A tyrosine on a surface loop stands at the centre of this site on a Bacillales phosphatase, within reach of separate helices of an 83-residue minibinder. Its loop also offers exposed backbone for hydrogen bonds, and nearby lies a largely hydrophobic patch beside a target helix.

The target sequence: MNIYFICTGNTCRSPMAEAILQNKKLDGVQVKSAGIYALEGGEISENAKAVIEQEQIPYYHITSQVKQEDIEWADLILTMTLAHKNMILHSFPNTQGKTFTLKEYVVPFSSKDVSDPFGGDLTTYKQTYLELNRLIDELVMKISGGSFE

The starting binder: QNILELIGRMSPEAKREFQRMMRRMVDAMKRHRRAGELGKHDDEVRRLARRLARRFARRYGFSARAARIFEEVLLYIYFGPSQ

Folding the sequences together gives this model.
Amino acid sequence: MNIYFICTGNTCRSPMAEAILQNKKLDGVQVKSAGIYALEGGEISENAKAVIEQEQIPYYHITSQVKQEDIEWADLILTMTLAHKNMILHSFPNTQGKTFTLKEYVVPFSSKDVSDPFGGDLTTYKQTYLELNRLIDELVMKISGGSFE
Amino acid sequence: QNILELIGRMSPEAKREFQRMMRRMVDAMKRHRRAGELGKHDDEVRRLARRLARRFARRYGFSARAARIFEEVLLYIYFGPSQ
């Protein structure tokens, strides 16, 4: 199963989500992330890197722009916000069956958006990490059909 | 029109130039952060982003509306979600 996380710049939310899920080391699960408008070959934010390191997750990331080949590669496209979802669906309308916000996919009747920590301090990034970690635990339950706990 | 559609219409040269503009915003943000000067350059940065976006749009034949979208991207790269 190929999972594609999308946020705005691919420096904060989507790399943290990728790091968390990739570290689960689930058989048959591949993870990528990108940004709606991202610098190709750029660095993860210092605060996102610091939080990932504090959680002892080995992770190396180069930022990437959303591109057609990765959209096609994905079995499931998970955006951090409703605005991201709508931009993906507008540009790639044939993905309607596989494009969701992360929150709506795993937590019915919740708000649709993971907040953007960009520009915030380490505490803000830590709060976003904890939210993502909880959501990704739910994602693992959902994609595993309860087979992997 | 959104940025993903506009990027899809860019030539390879236009894509490289747009990436250089984004790099310039990242580098400015990093310099200002290292100096403890975040918040002290906002007007200068907004003027730079607008100038770069308008020049880019004119050079590569994009509309004034597209130029505003390019400017928003450059501002997000420096400031984050609030502008």

All structures and changes in binding described here are computed predictions, not observations.

The tyrosine is the target's Tyr37, and the starting binder surrounds it with Ile3 from helix 1 and Val73 and Tyr76 from helix 4. The binder's Leu4 rests on the hydrophobic patch, while its helix 2 runs along the target loop from Ala38 to Glu43. Each step makes replacements in the template, meaning the best binder so far.

What happens when a charged residue in each of helices 1 and 2 turns hydrophobic, as in E5I/K30V?

Result: The pair is predicted to be neutral, and the template stays. Binder position 5 trades a hydrogen bond to the target's His90 for contact with Ser91, while position 30 loses its salt bridge to the target's Glu43. Neither polar link seems essential, though the new contact could mask a cost.

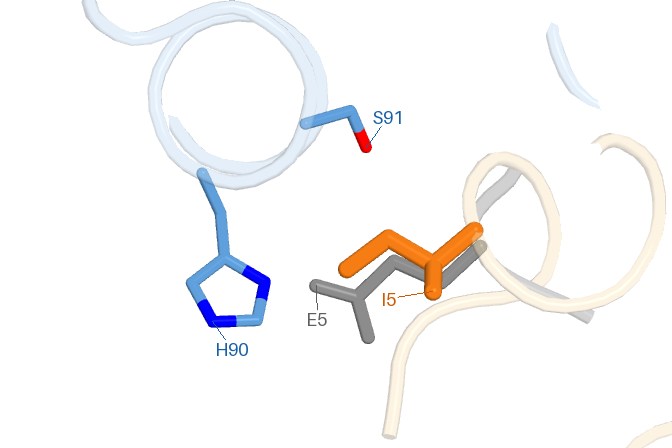
E5I is shown beside the target's His90 and Ser91, with the old side chain gray, the new one orange and target residues blue. The close-ups each come from a single predicted structure, whose polar contacts are dashed; a bond that most other predictions lack is treated as absent in the text.

Does trimming a methyl group from helix 1 with I7V matter?

Result: No real change is expected, so Ile7 remains. It only grazes the target's Ile36 and Gln65, and valine makes no lasting contact, so there is probably little to lose.

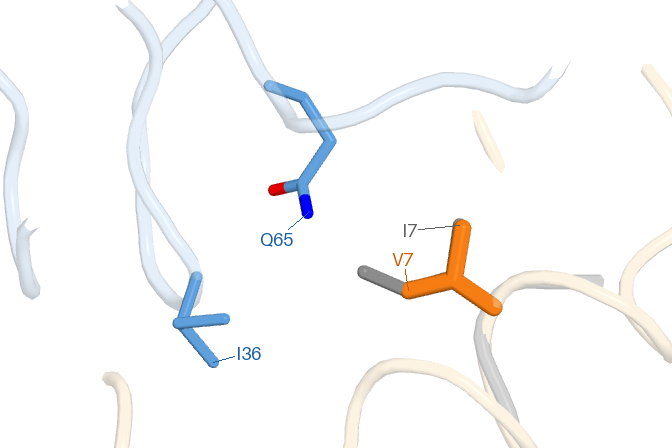
I7V is shown with the target's Ile36 and Gln65.

How does the binder fare with I7T/R23V, which shortens side chains in helices 1 and 2?

Result: The combination is predicted to be deleterious and is dropped. Thr7 is out of steady reach of the target, and Val23 merely brushes the target's Leu39, against which the long arginine lay. The binder's Gln19 also loses its hydrogen bond to the target's Ala38 backbone. A looser hold on this loop is a plausible cause, but neither replacement is tested alone.

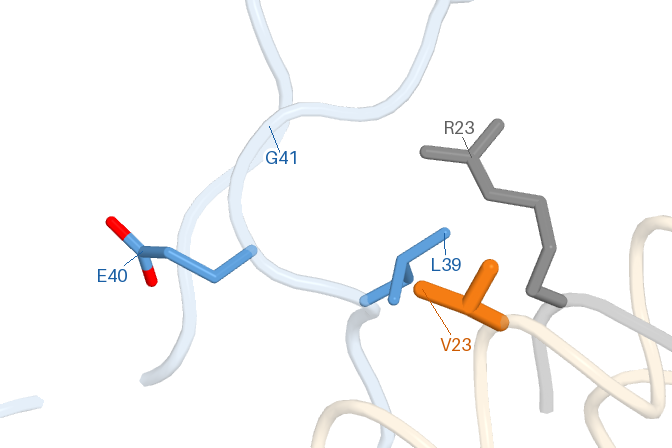
R23V is shown with the target's Leu39, Glu40 and Gly41.

What comes of putting a charge into helix 2 with M22K?

Result: This is a predicted gain, and Lys22 enters the template. Like methionine, lysine lies against the target's Ala38 and Leu39, but its amino group adds hydrogen bonds to the Ala38 backbone and to Gln65. A hydrocarbon stem with a polar tip appears to suit this mixed surface. Elsewhere, the binder's Asn2 gains a bond to the target's Met87 backbone and its Glu5 settles against Ser91, while its Gln19 gives up the bond to Ala38.

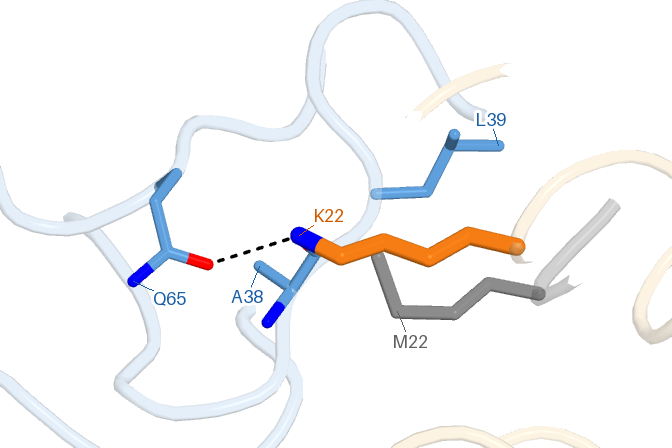
M22K is shown with the target's Ala38, Leu39 and Gln65.

One turn earlier in helix 2, what does Q19H do?

Result: It is expected to hurt, and Gln19 stays. Histidine keeps both the contact with the target's Glu40 and the hydrogen bond to its backbone, and even adds contact with Leu39. These contacts do not explain the loss.

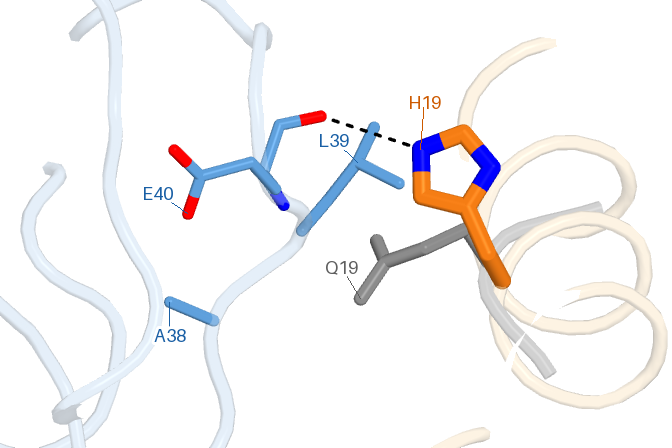
Q19H is shown with the target's Ala38, Leu39 and Glu40.

And what of a larger ring at that position, Q19W?

Result: Tryptophan is predicted to be harmless, but is not adopted. It preserves the hydrogen bond to the target's Glu40 backbone and leans on Leu39 in place of Glu40. Bulk alone is therefore unlikely to be histidine's problem.

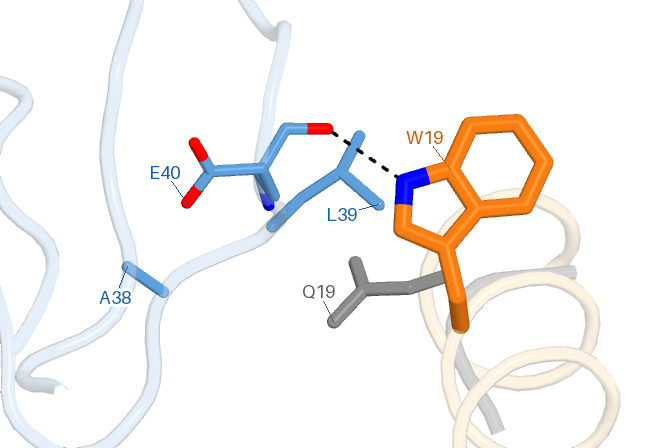
Q19W is shown with the target's Ala38, Leu39 and Glu40.

What follows when I7R/P81E adds charges to helix 1 and the binder's tail?

Result: The predicted effect is neutral, leaving the template as it is. Arg7 meets the target's Gln65, as isoleucine does in the current template. Glu81 exchanges proline's contact with the target's Phe118 for a hydrogen bond to Thr11, and the binder's Gln83 moves against Phe118. The tail may simply have alternative arrangements of similar worth.

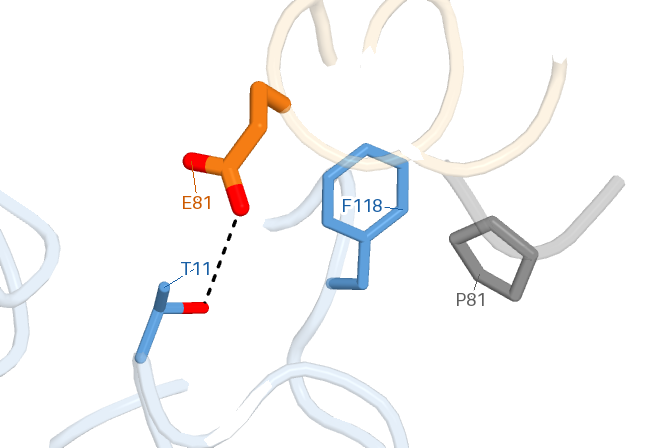
P81E is shown with the target's Thr11 and Phe118, the old binder laid onto the new pose.

What if E5D/Q19N shortens two polar side chains by one carbon each?

Result: The pair is predicted to be strongly beneficial, and both replacements join the template. Asp5 keeps the hydrogen bond to the target's His90 and adds one to Ser91. Asn19 holds the target's Glu40 and its backbone just as glutamine did, and the binder's Leu4 now reaches the target's Ile88. Shorter side chains have less freedom to lose on binding, which may help, but this step cannot divide the credit.

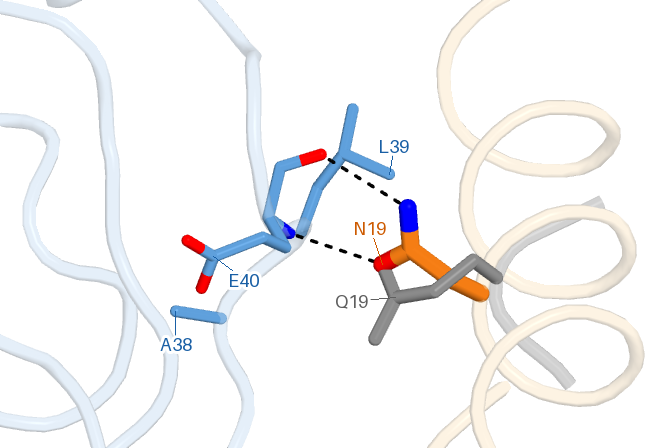
Q19N is shown with the target's Ala38, Leu39 and Glu40.

How does helix 4 take the extra methyl group of V73I?

Result: A loss is predicted, so Val73 is retained. Both residues touch the target's Tyr37, and the contacts reveal no other difference. One possibility is that the space beside the ring is too snug for isoleucine.

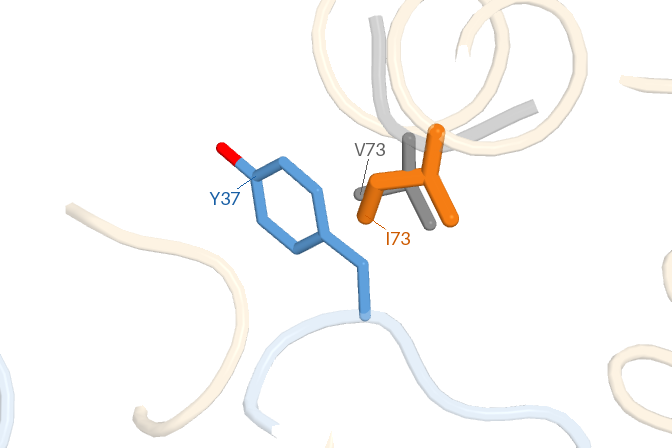
V73I is shown with the target's Tyr37.

Does Q1M, at the very start of the binder, make a difference?

Result: It is expected neither to help nor to hurt, and Gln1 stays. Either side chain only skims the target's His90, as one might expect of a loose chain end.

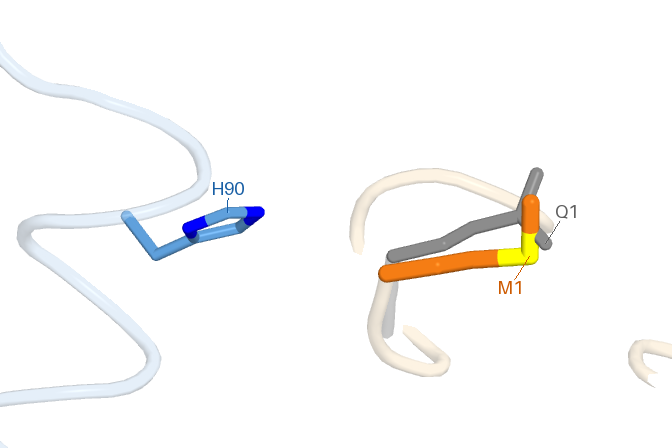
Q1M is shown with the target's His90.

What about Q1L/L4T, which makes the chain end hydrophobic and puts a small polar residue in helix 1?

Result: Together they are predicted to be harmful, and neither is kept. Leu1 still has only a glancing contact with the target's His90. Thr4 touches the target's Ser91 and Phe92 but loses leucine's reach to Ile36, Val66 and Ile88, although the binder's Ile3 picks up Ile36. Since position 1 has just tolerated methionine, the uncovered hydrophobic patch is the likelier cause.

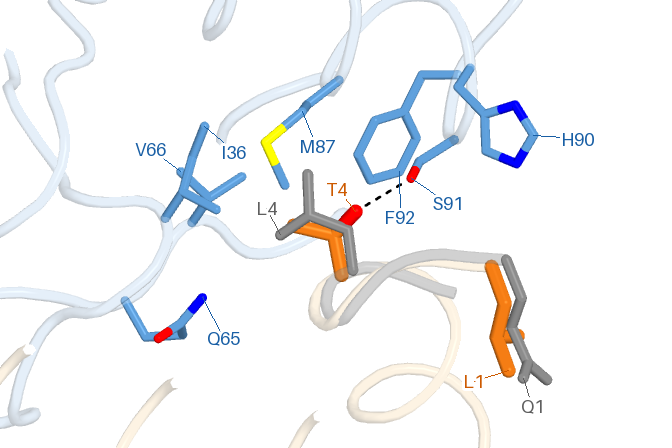
L4T and Q1L are shown with the target's Ile36, Gln65, Val66, Met87, His90, Ser91 and Phe92.

What happens when D5G removes a helix 1 side chain altogether?

Result: The replacement is predicted to be neutral, and the template keeps Asp5. Glycine gives up the hydrogen bonds to the target's His90 and Ser91 and scarcely reaches the latter. Those bonds seem to be worth little, perhaps because water can replace them. This points indirectly to Asn19 as the larger contributor in E5D/Q19N.

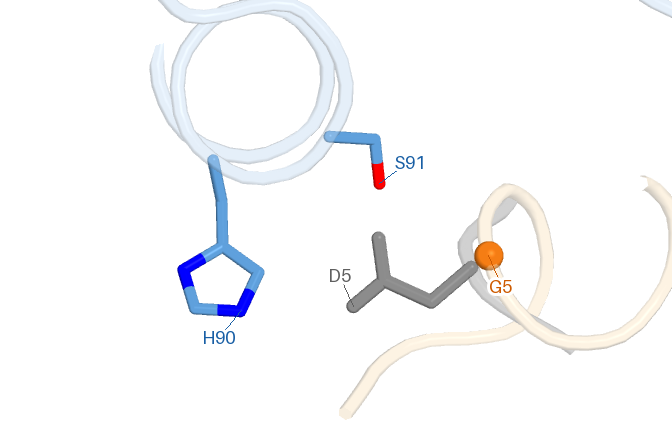
D5G is shown with the target's His90 and Ser91.

Is anything altered by I77V, a small trim in helix 4?

Result: Predicted binding is about the same, and the template is unchanged. Isoleucine and valine both sit at the fringe of the target's Tyr37, so the missing methyl group presumably does little.

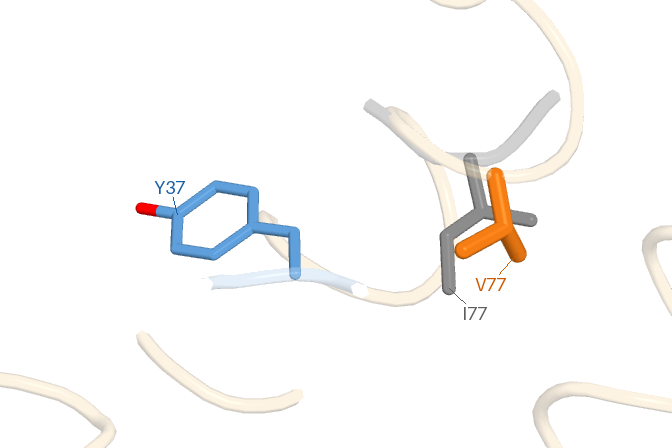
I77V is shown with the target's Tyr37.

What does N19S bring, shortening this helix 2 position further?

Result: Serine is predicted to be deleterious, so Asn19 stays. The hydrogen bond to the target's Glu40 backbone disappears, leaving only faint contact with Leu39 and Glu40, and the binder's Lys22 no longer rests against the target's Ala38. Serine is probably too short to span the gap.

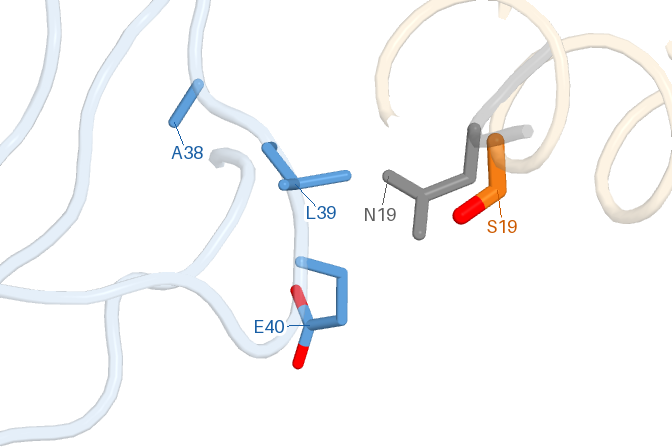
N19S is shown with the target's Ala38, Leu39 and Glu40.

How does glycine fare at the start of helix 1, in I3G?

Result: It is expected to hurt and is set aside. A backbone hydrogen bond to the target's Tyr37 takes the place of isoleucine's side-chain contact, and the binder's Ile7 moves against that tyrosine. Meanwhile the binder's Asn2 loses its bond to the target's Met87 backbone, and its Leu4 loses Ile88. The side chain at position 3 may both cover Tyr37 and steady its own neighbours.

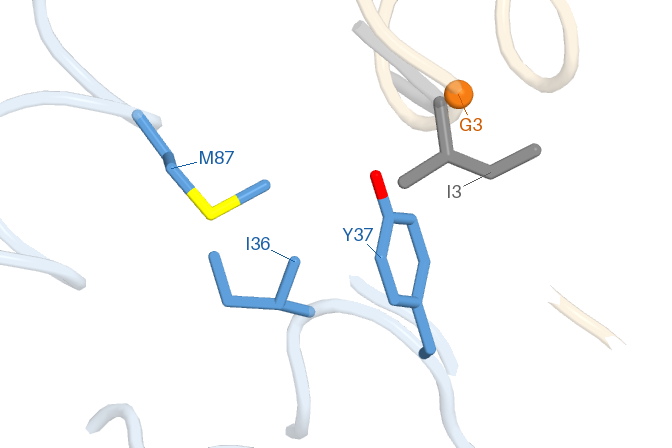
I3G is shown with the target's Ile36, Tyr37 and Met87.

What about an aromatic ring there together with a proline in helix 4, I3Y/A64P?

Result: The pair is predicted to be harmless, though it is not carried forward. Tyr3 lies against the target's Tyr37 as isoleucine did, and binder position 64 has no stable contact with the target in either form. The target's Met87 gains contact with the binder's Leu4 but loses its backbone bond to Asn2. Position 3 appears to accept more than one kind of bulky side chain.

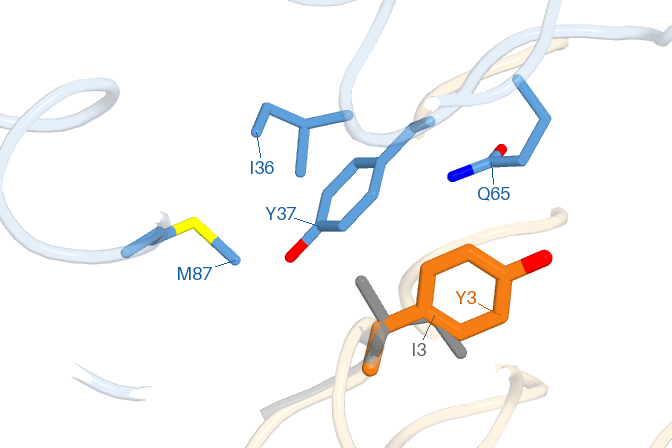
I3Y is shown with the target's Ile36, Tyr37, Gln65 and Met87.

What is the effect of Q1M/Y76F, which changes the chain end and removes a hydroxyl from helix 4?

Result: Neither gain nor loss is predicted, and the template stands. Met1 again just brushes the target's His90, while Phe76 keeps tyrosine's contacts with the target's Thr8 and Tyr37. In this template, the ring seems to be the useful part of the binder's Tyr76.

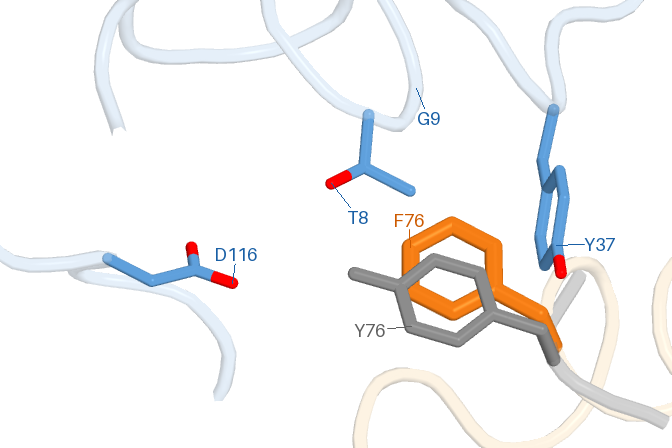
Y76F is shown with the target's Thr8, Gly9, Tyr37 and Asp116.

What if a hydrophobic residue in helix 4 becomes an amide, as in I77Q?

Result: Glutamine is predicted to be helpful and becomes part of the template. Where isoleucine hardly met the target's Tyr37, Gln77 forms a hydrogen bond to its backbone. The binder's neighbouring Tyr76 also gains contact with the target's Gly9 and a bond to that backbone. The likely lesson is that a nearly idle hydrophobic position can be put to use by a polar group long enough to reach the main chain.

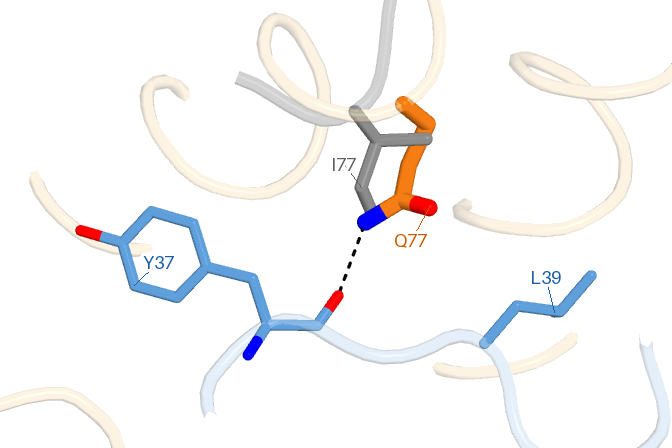
I77Q is shown with the target's Tyr37 and Leu39.

How does L4F/P81A turn out, enlarging a helix 1 residue and removing the tail's proline?

Result: This is a predicted loss, and the template keeps Leu4 and Pro81. Phe4 touches everything leucine did, plus the target's Met87, but the hydrogen bonds from the binder's Asp5 to His90 and from its Lys22 to Gln65 are gone. Ala81 also lets go of the target's Phe118. The larger ring may shift the binder, or the tail contact may be missed; the step does not separate the two.

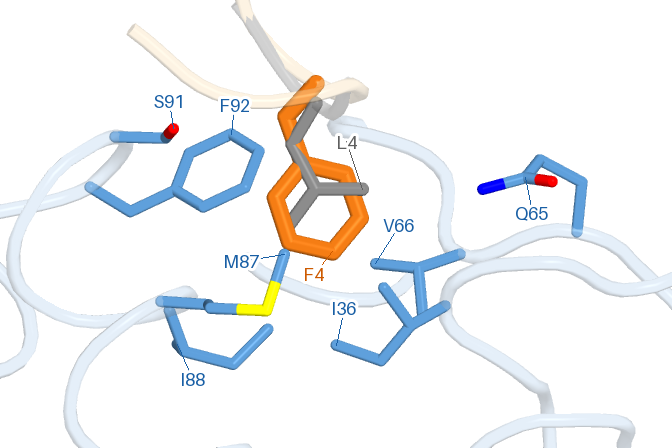
L4F is shown with the target's Ile36, Gln65, Val66, Met87, Ile88, Ser91 and Phe92.

The best design of the series carries E5D/Q19N/M22K/I77Q. It is predicted to bind far better than the start, and its interface is modelled with confidence.

Its sequence: QNILDLIGRMSPEAKREFNRMKRRMVDAMKRHRRAGELGKHDDEVRRLARRLARRFARRYGFSARAARIFEEVLLYQYFGPSQ

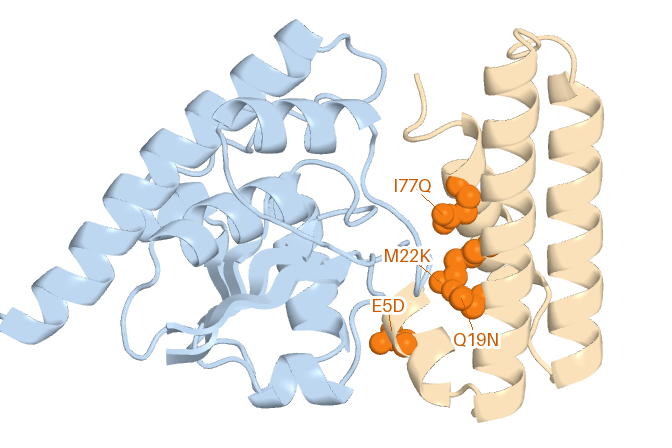
The whole final complex is shown with the target pale blue, the binder pale orange and the side chains that differ from the start as orange spheres.

What, then, does this target want from a binder? The predictions favor hydrophobic cover around the target's Tyr37, supplied by a bulky residue at binder position 3, valine at 73 and an aromatic ring at 76. They also favor leucine at binder position 4, on the patch formed by the target's Ile36, Val66, Ile88, Ser91 and Phe92.

Along the target's loop, they favor polar side chains that reach its backbone: the binder's Gln77 to Tyr37, its Lys22 to Ala38 (with a further bond to Gln65) and its Asn19 to Glu40. The binder's Arg23, lying on the target's Leu39, is probably worth keeping too. Binder positions 1, 5, 7 and 30 look more forgiving.

The predictions argue against glycine at binder position 3, isoleucine at 73 and histidine or serine at 19. Less certainly, because they come only in pairs, they also disfavor threonine or phenylalanine at 4, threonine at 7, valine at 23 and alanine at 81. An added contact does not guarantee a predicted gain, and the length and shape of the side chain making it seem to matter as much.